The target is large ribosomal subunit protein uL23 from the Microgenomates group: MIIKRPLVTEKAIAAQAVGKYGFVVDAKATKGQVATEFQTLFGIKPLKVNLLIIKGKVKSNWKTRTPIIRPNFKKAYITLKKDQKIDILTLKNEK

The starting antibody Fv, numbered sequentially along each chain: VH: QVQLQQPGAELVKPGASVKLSCKASGYPFIFHDINWVKQRPGQGLEWIGNVITYDGVANYNEKFKNKATLTVDTSSSTAYMQLSSLTSDDSAFYYCVRLPNNKHSYWGQGTLVTVSA VL: EIVMTQAAPSVPVTPGESVSISCRSSKSLKDSRGNIDLNWFLQRPGQSPQLLIYRLSKRGSGVPDRFSGSGSETAFTLRTSRVEAEDVGVYYCMQDLQLPYTFGSGTKLELK

In silico complex, binder last:
Amino acid sequence: MIIKRPLVTEKAIAAQAVGKYGFVVDAKATKGQVATEFQTLFGIKPLKVNLLIIKGKVKSNWKTRTPIIRPNFKKAYITLKKDQKIDILTLKNEK
Amino acid sequence: QVQLQQPGAELVKPGASVKLSCKASGYPFIFHDINWVKQRPGQGLEWIGNVITYDGVANYNEKFKNKATLTVDTSSSTAYMQLSSLTSDDSAFYYCVRLPNNKHSYWGQGTLVTVSA
Amino acid sequence: EIVMTQAAPSVPVTPGESVSISCRSSKSLKDSRGNIDLNWFLQRPGQSPQLLIYRLSKRGSGVPDRFSGSGSETAFTLRTSRVEAEDVGVYYCMQDLQLPYTFGSGTKLELK
Repeated sequence: MIIKRPLVTEKAIAAQAVGKYGFVVDAKATKGQVATEFQTLFGIKPLKVNLLIIKGKVKSNWKTRTPIIRPNFKKAYITLKKDQKIDILTLKNEK
Repeated sequence: QVQLQQPGAELVKPGASVKLSCKASGYPFIFHDINWVKQRPGQGLEWIGNVITYDGVANYNEKFKNKATLTVDTSSSTAYMQLSSLTSDDSAFYYCVRLPNNKHSYWGQGTLVTVSA
Repeated sequence: EIVMTQAAPSVPVTPGESVSISCRSSKSLKDSRGNIDLNWFLQRPGQSPQLLIYRLSKRGSGVPDRFSGSGSETAFTLRTSRVEAEDVGVYYCMQDLQLPYTFGSGTKLELK
């Protein structure tokens, strides 16, 4: 499964107003794989796919003095046409 | 194929609560909100609220804020609506719905709730 | 809250006629991208509602092209040409621009 879950950050929610939809995707995902799975999930061909790698942070377990390494992950931003949208996140009524 | 399965009927007493289920299948549950709609027999449609299925955050029509509670269980792909303090005004069909997302909208068959002493 | 008004509770038709069903909103349904967030549903007797038109003028999946939607930001029309027996039922307009989502009261299409 390439597309794992929607992004729920304030930045990701705000991006929906300009037709951009954020997801956590597989760390090894390509733009083509993301575009294909998005089309399967939502029935819409993306206009554009942008990928961003988010590096995992290293933490120390103070009890064992061993590192805790969190895995890297990717974010994908899917751009849709002006007249297309998906209902992943309900936009708050700001006005 | 996308399905939203609801029980056909619930008979309940005034003052009680009922928890209505909506089992989703044929699509990835966490990517699509579930909405709930009320329809009294022979009457129009009224939006109760929705739930964002990936995190369980619900939004309510103010009219139903103290009547309905919307939840999800992502492990079973099931949405729930609990109706509390039931009165005869709550007797209606209740639909779970994926509202229009581009070309598609999917409706459950509805649960007829009858509140009778 | 946005009020959706369908002034006609019913419209009698003869099979083969064209018919229009009207709906108005108390506020503009135009979103930040310029789309009009107005939908039309048909509820046939004994069935759940089904999508006909979304975002003012786009036909839902499997909806015959005899159905069309048009309008302004606040006034909307559903048209169907050459009415068939399967078109009988109640037509609802619905806005999904802002919470709470709201429906019109419905217009019943009846055979004469």

Every structure and outcome here is a computed prediction, untested by experiment.

Problem 1. With VL K58Y in CDR-L2, is the binder predicted to become less sticky toward the target?

Solution. No, it is predicted to be about equally sticky, so the starting design remains the current lead. Lysine forms a salt bridge with target D83, whereas tyrosine hydrogen-bonds to it, and both rest against it. The bridge from VL D37 to target K85 also disappears, so neither charge pair seems essential.

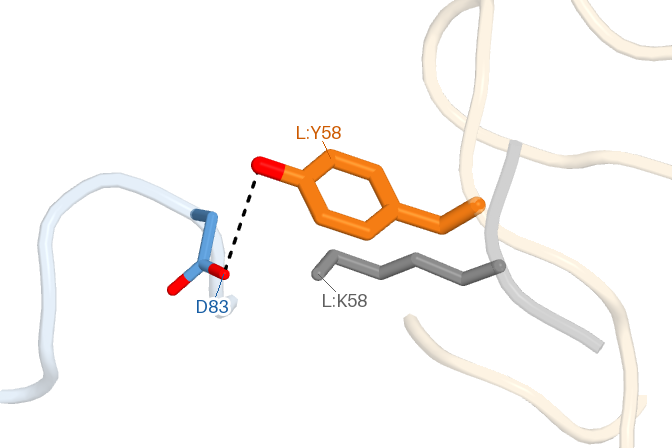
VL K58Y beside target D83, with the old side chain gray, the new one orange and the target blue. Each close-up shows one of several predicted models, with close polar atoms joined by dashes; the text counts only contacts that most of the models share.

Problem 2. Is VL D37Y, in CDR-L1, a stronger predicted binder than the current lead?

Solution. No, it is modelled as weaker. The aspartate pairs with target K85, while the tyrosine variant cannot be placed reliably. Since round 1 loses that bridge harmlessly, the ring's bulk may be the greater difficulty.

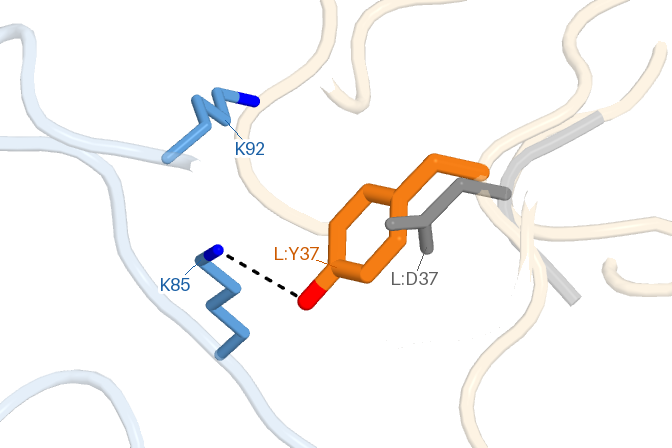
VL D37Y with target K85 and K92.

Problem 3. Would VH F31E + VL N35D, in CDR-H1 and CDR-L1, disrupt predicted binding?

Solution. Yes, predicted binding is severely disrupted, and no dependable pose emerges. VH F31 nestles among target I3, R5, P6, F23 and F42, and VL N35 hydrogen-bonds to the target K82 backbone. Burying glutamate in a mostly greasy patch is probably costly, but this round cannot separate the mutations.

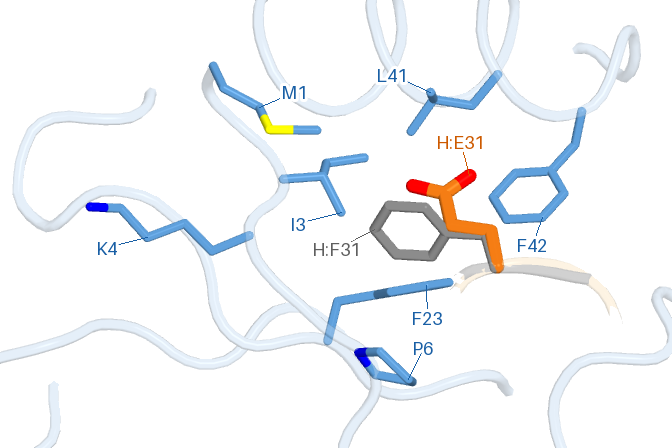
VH F31E, overlaid on the earlier pose, with target I3, P6, F23 and F42.

Problem 4. True or false: with VH N101H in CDR-H3, predicted binding falls below that of the current lead.

Solution. False; predicted binding improves, and this variant becomes the current lead. Both side chains lie against target I86 and D87. The larger ring may fit that surface more fully, though the unchanged contacts do not explain the gain.

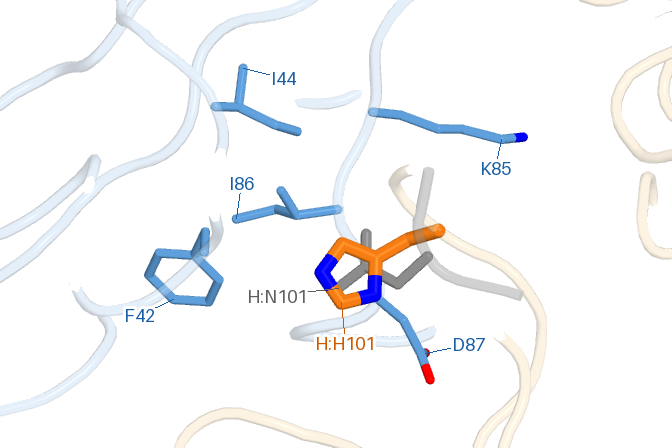
VH N101H among target F42, I44, K85, I86 and D87.

Problem 5. Does VH R98N, in CDR-H3, make the modelled binder less sticky?

Solution. Yes, it is predicted to be less sticky. Arginine only grazes target D87, and asparagine makes no lasting contact. So small a contact explains little; the arginine may support the loop or offset nearby negative charge.

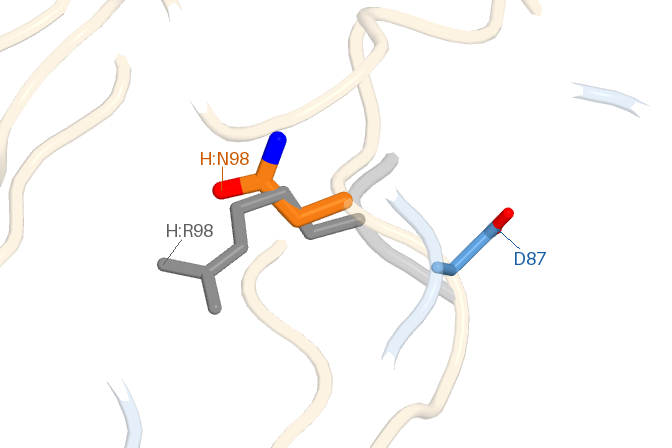
VH R98N with target D87.

Problem 6. Is VL L99I, in CDR-L3, expected to bind more strongly than the current lead?

Solution. No, it is predicted to be roughly equivalent and is not kept. Leucine touches target T90, while isoleucine meets target L91 and E94. VH D33 trades a hydrogen bond to target T90 for packing against target I88, and VL D96 gains a salt bridge with target K85. These shifts apparently balance.

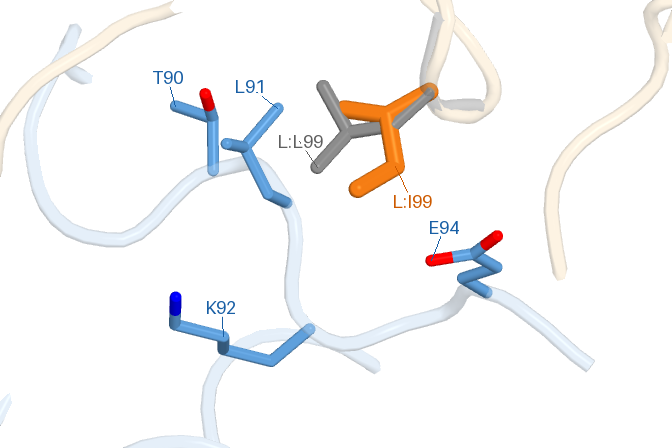
VL L99I with target T90, L91, K92 and E94.

Problem 7. Would VL D37Y + VL L99A disrupt modelled binding?

Solution. Yes, modelled binding suffers greatly, and the pose becomes uncertain. The mutations remove the acid that pairs with target K85 and shorten the side chain beside target T90. VL D37Y alone hurts an earlier lead less, so the alanine may add harm, although it is never tried alone.

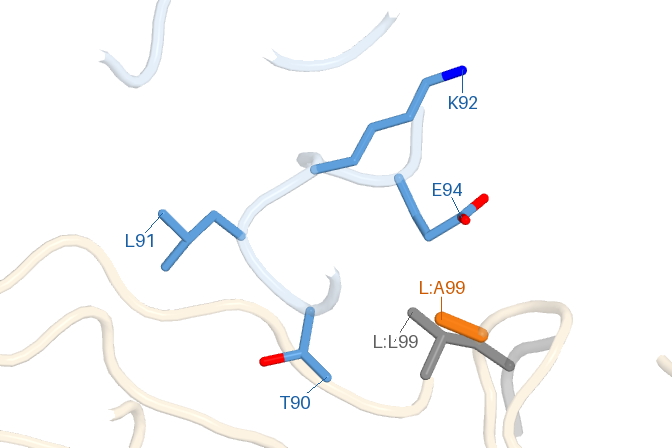
VL L99A with target T90, L91, K92 and E94.

Problem 8. True or false: with VL Y101T in CDR-L3, the binder is predicted to bind less well than the current lead.

Solution. True, predicted binding weakens. Tyrosine merely brushes target T90, yet the threonine variant has no trustworthy placement. Direct contact does not account for this; perhaps the ring braces the neighbouring loops.

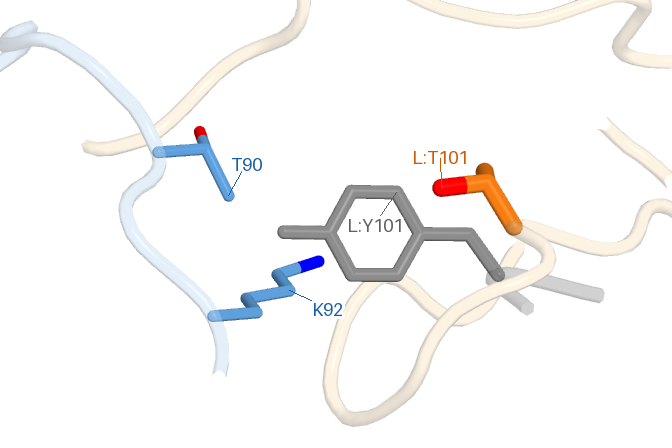
VL Y101T with target T90 and K92.

Problem 9. With VH F31Y, does the binder become less sticky in the prediction?

Solution. Yes, it is predicted to be far less sticky, with no reliable pose. Tyrosine adds only a hydroxyl, which suggests that the pocket around target I3, F23 and F42 lacks either room or a hydrogen-bonding partner for it.

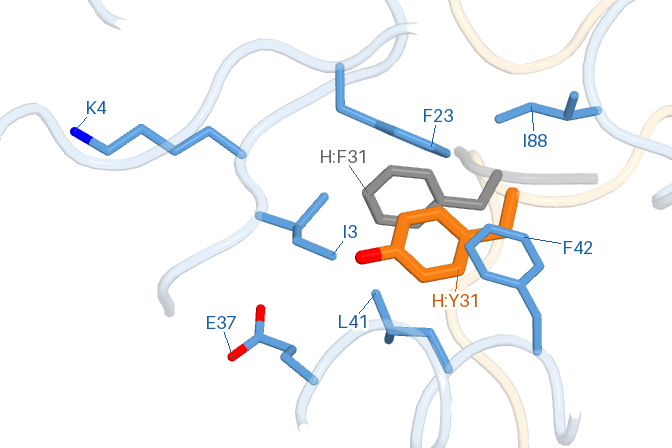
VH F31Y, overlaid on the earlier pose, with target I3, F23, L41 and F42.

Problem 10. Is VL N35G a stronger predicted binder than the current lead?

Solution. No, the prediction is about the same, and asparagine stays. Glycine gives up the hydrogen bond to the target K82 backbone. Meanwhile VH H101 gains one to the target F42 backbone and VH N102 touches target G43, which may compensate.

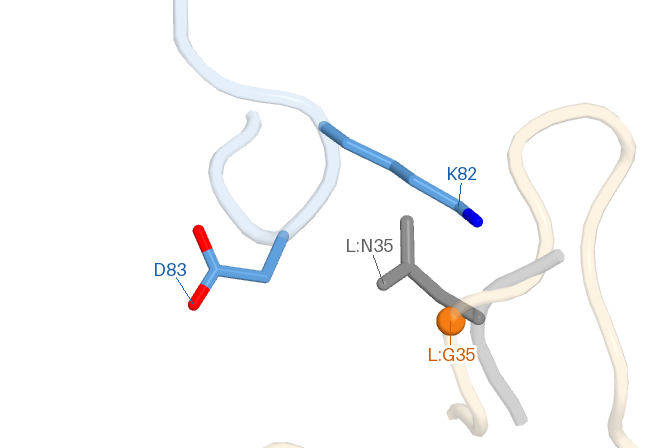
VL N35G with target K82 and D83.

Problem 11. Would VL R33Q, in CDR-L1, disrupt computed binding?

Solution. Yes, computed binding drops sharply, leaving the pose unresolved. Arginine lies along target A17, V18, G19 and K82 and hydrogen-bonds to the backbone of target K81, K82 and Q84. Glutamine, shorter and neutral, probably cannot reach and satisfy the same carbonyls.

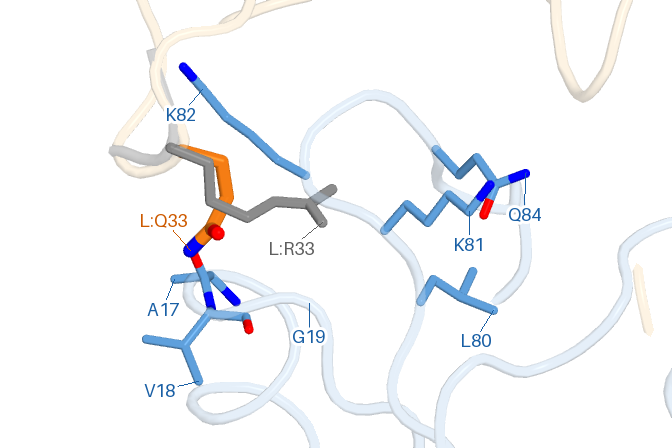
VL R33Q, overlaid on the earlier pose, with target A17, V18, G19, K81, K82 and Q84.

Problem 12. True or false: with VH D33N in CDR-H1, predicted binding falls short of the current lead's.

Solution. False; predicted binding is far better, and this becomes the current lead. Aspartate hydrogen-bonds to target T90 but sits near the similarly negative target D87. Asparagine still bonds to target T90, adds hydrogen bonds to the side chain and backbone of target D87, and fits against that residue and target I88. VH H32 also gains a bond to the target L41 backbone. Replacing repulsion with a similarly sized hydrogen-bond donor likely explains the gain.

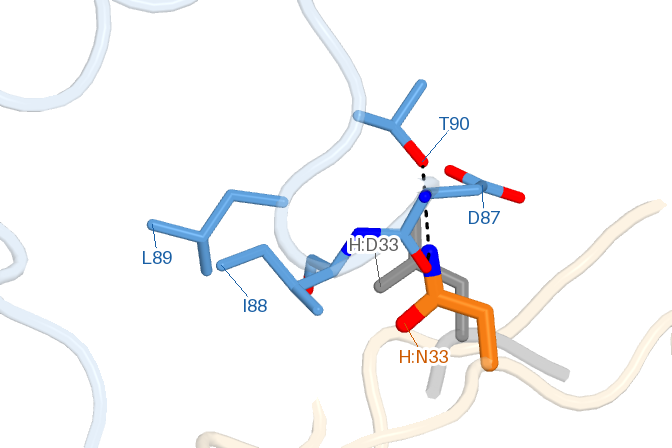
VH D33N with target D87, I88, L89 and T90.

Problem 13. With VH N33H + VH H101G, is the binder expected to become less sticky?

Solution. Yes, it is predicted to be much less sticky. VH H33 still hydrogen-bonds to target D87, but its backbone partner shifts to target L89. VH G101 loses histidine's packing against target I86 and its bond to the target D87 backbone. VL R55 also approaches the like-charged target K85. This round cannot assign blame to either mutation.

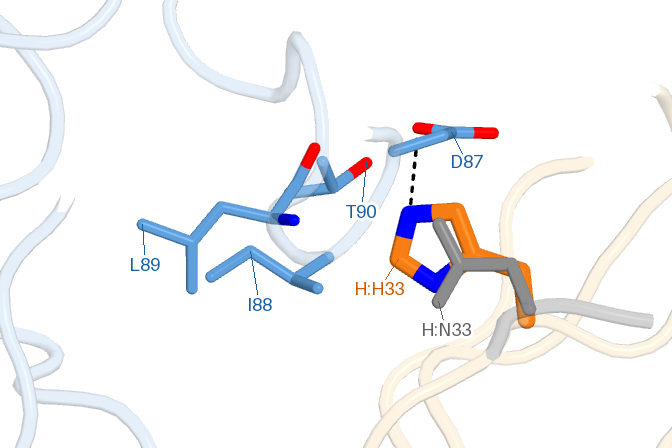
VH N33H with target D87, I88, L89 and T90.

Problem 14. Is VH K103E, in CDR-H3, a stronger modelled binder than the current lead?

Solution. No, it is modelled as about equivalent and is set aside. Neither side chain holds a contact with the target, which probably explains why charge reversal is tolerated, even though contacts elsewhere with target G43 and Q84 lapse.

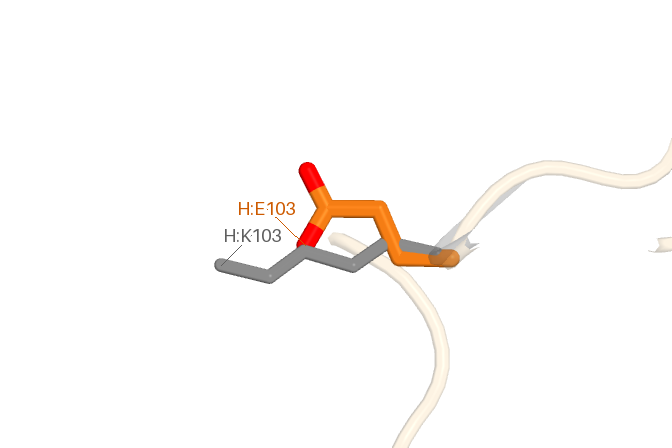
VH K103E, with no target residue near enough to draw.

Problem 15. Would VH Y54F + VH H101G, in CDR-H2 and CDR-H3, disrupt predicted binding?

Solution. No, predicted binding is enhanced, and both mutations enter the current lead. Phenylalanine covers target R5, P6 and V8 as tyrosine does, so the hydroxyl seems unnecessary. Glycine only skims target K85, I86 and D87. Elsewhere VH I30 meets target R5, VH F31 reaches target I88, and VH N33 now uses its own backbone to bond to that of target D87, while VH H32 loses its bond to target L41. Neither mutation can take sole credit, but glycine's presence here suggests that VH N33H is the liability in round 13.

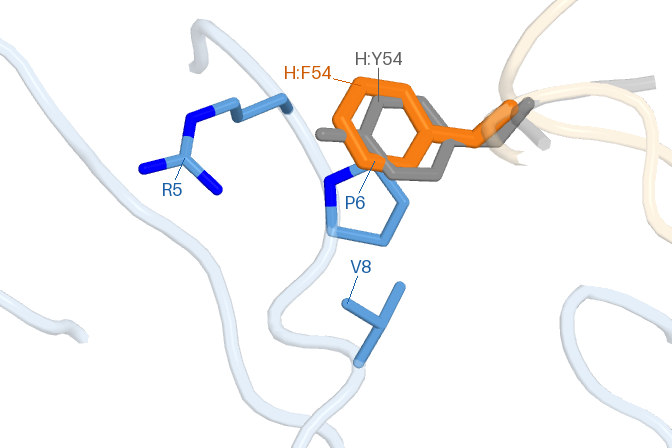
VH Y54F with target R5, P6 and V8.

Problem 16. True or false: with VH F31Y placed in this current lead, predicted binding declines.

Solution. True, it is predicted to bind far less well. Tyrosine retains target F23, L41, F42 and I88 but loses target I3, R5 and P6, and VH I30 parts from target R5. The hydroxyl seems to prevent the ring from seating fully, consistent with round 9.

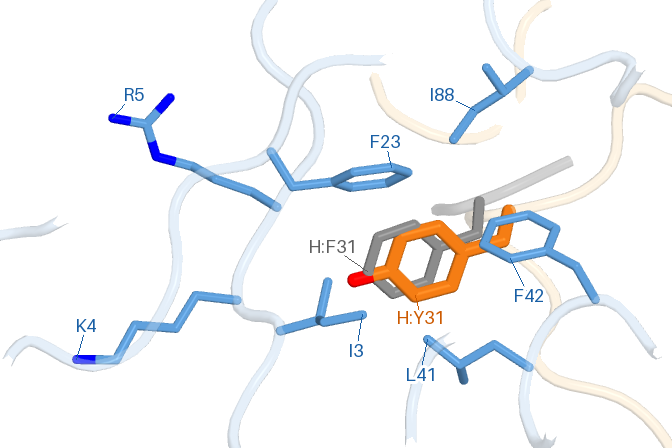
VH F31Y with target I3, R5, F23, L41, F42 and I88.

The best design overall comes from round 15 and carries VH D33N + VH Y54F + VH N101G relative to the start. It is predicted to bind far better than the starting design, through a confidently modelled interface: VH: QVQLQQPGAELVKPGASVKLSCKASGYPFIFHNINWVKQRPGQGLEWIGNVITFDGVANYNEKFKNKATLTVDTSSSTAYMQLSSLTSDDSAFYYCVRLPGNKHSYWGQGTLVTVSA VL: EIVMTQAAPSVPVTPGESVSISCRSSKSLKDSRGNIDLNWFLQRPGQSPQLLIYRLSKRGSGVPDRFSGSGSETAFTLRTSRVEAEDVGVYYCMQDLQLPYTFGSGTKLELK

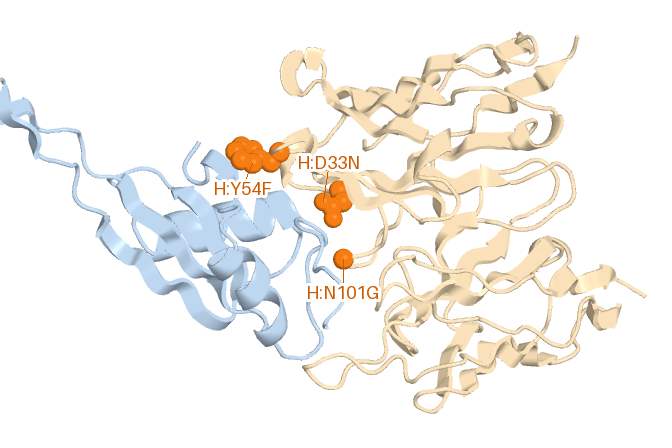
The final complex, with the target pale blue, the binder pale orange and the changed side chains as orange spheres.

The predictions favor two anchors: phenylalanine at VH 31, in the hydrophobic pocket around target F23 and F42, and arginine at VL 33, donating hydrogen bonds to the target backbone around K81. They also favor a compact, neutral asparagine at VH 33, facing target D87 and T90. Phenylalanine at VH 54, over target P6 and V8, does well together with glycine at VH 101. VL D37 is worth keeping near target K85, as are VH R98 and VL Y101 despite their faint contacts, while VL 35, VL 58, VL 99 and VH 103 tolerate the single mutations tried.

The predictions argue against added polarity at VH 31, an acid or probably a bulky ring at VH 33, a shorter neutral side chain at VL 33, and tyrosine at VL 37.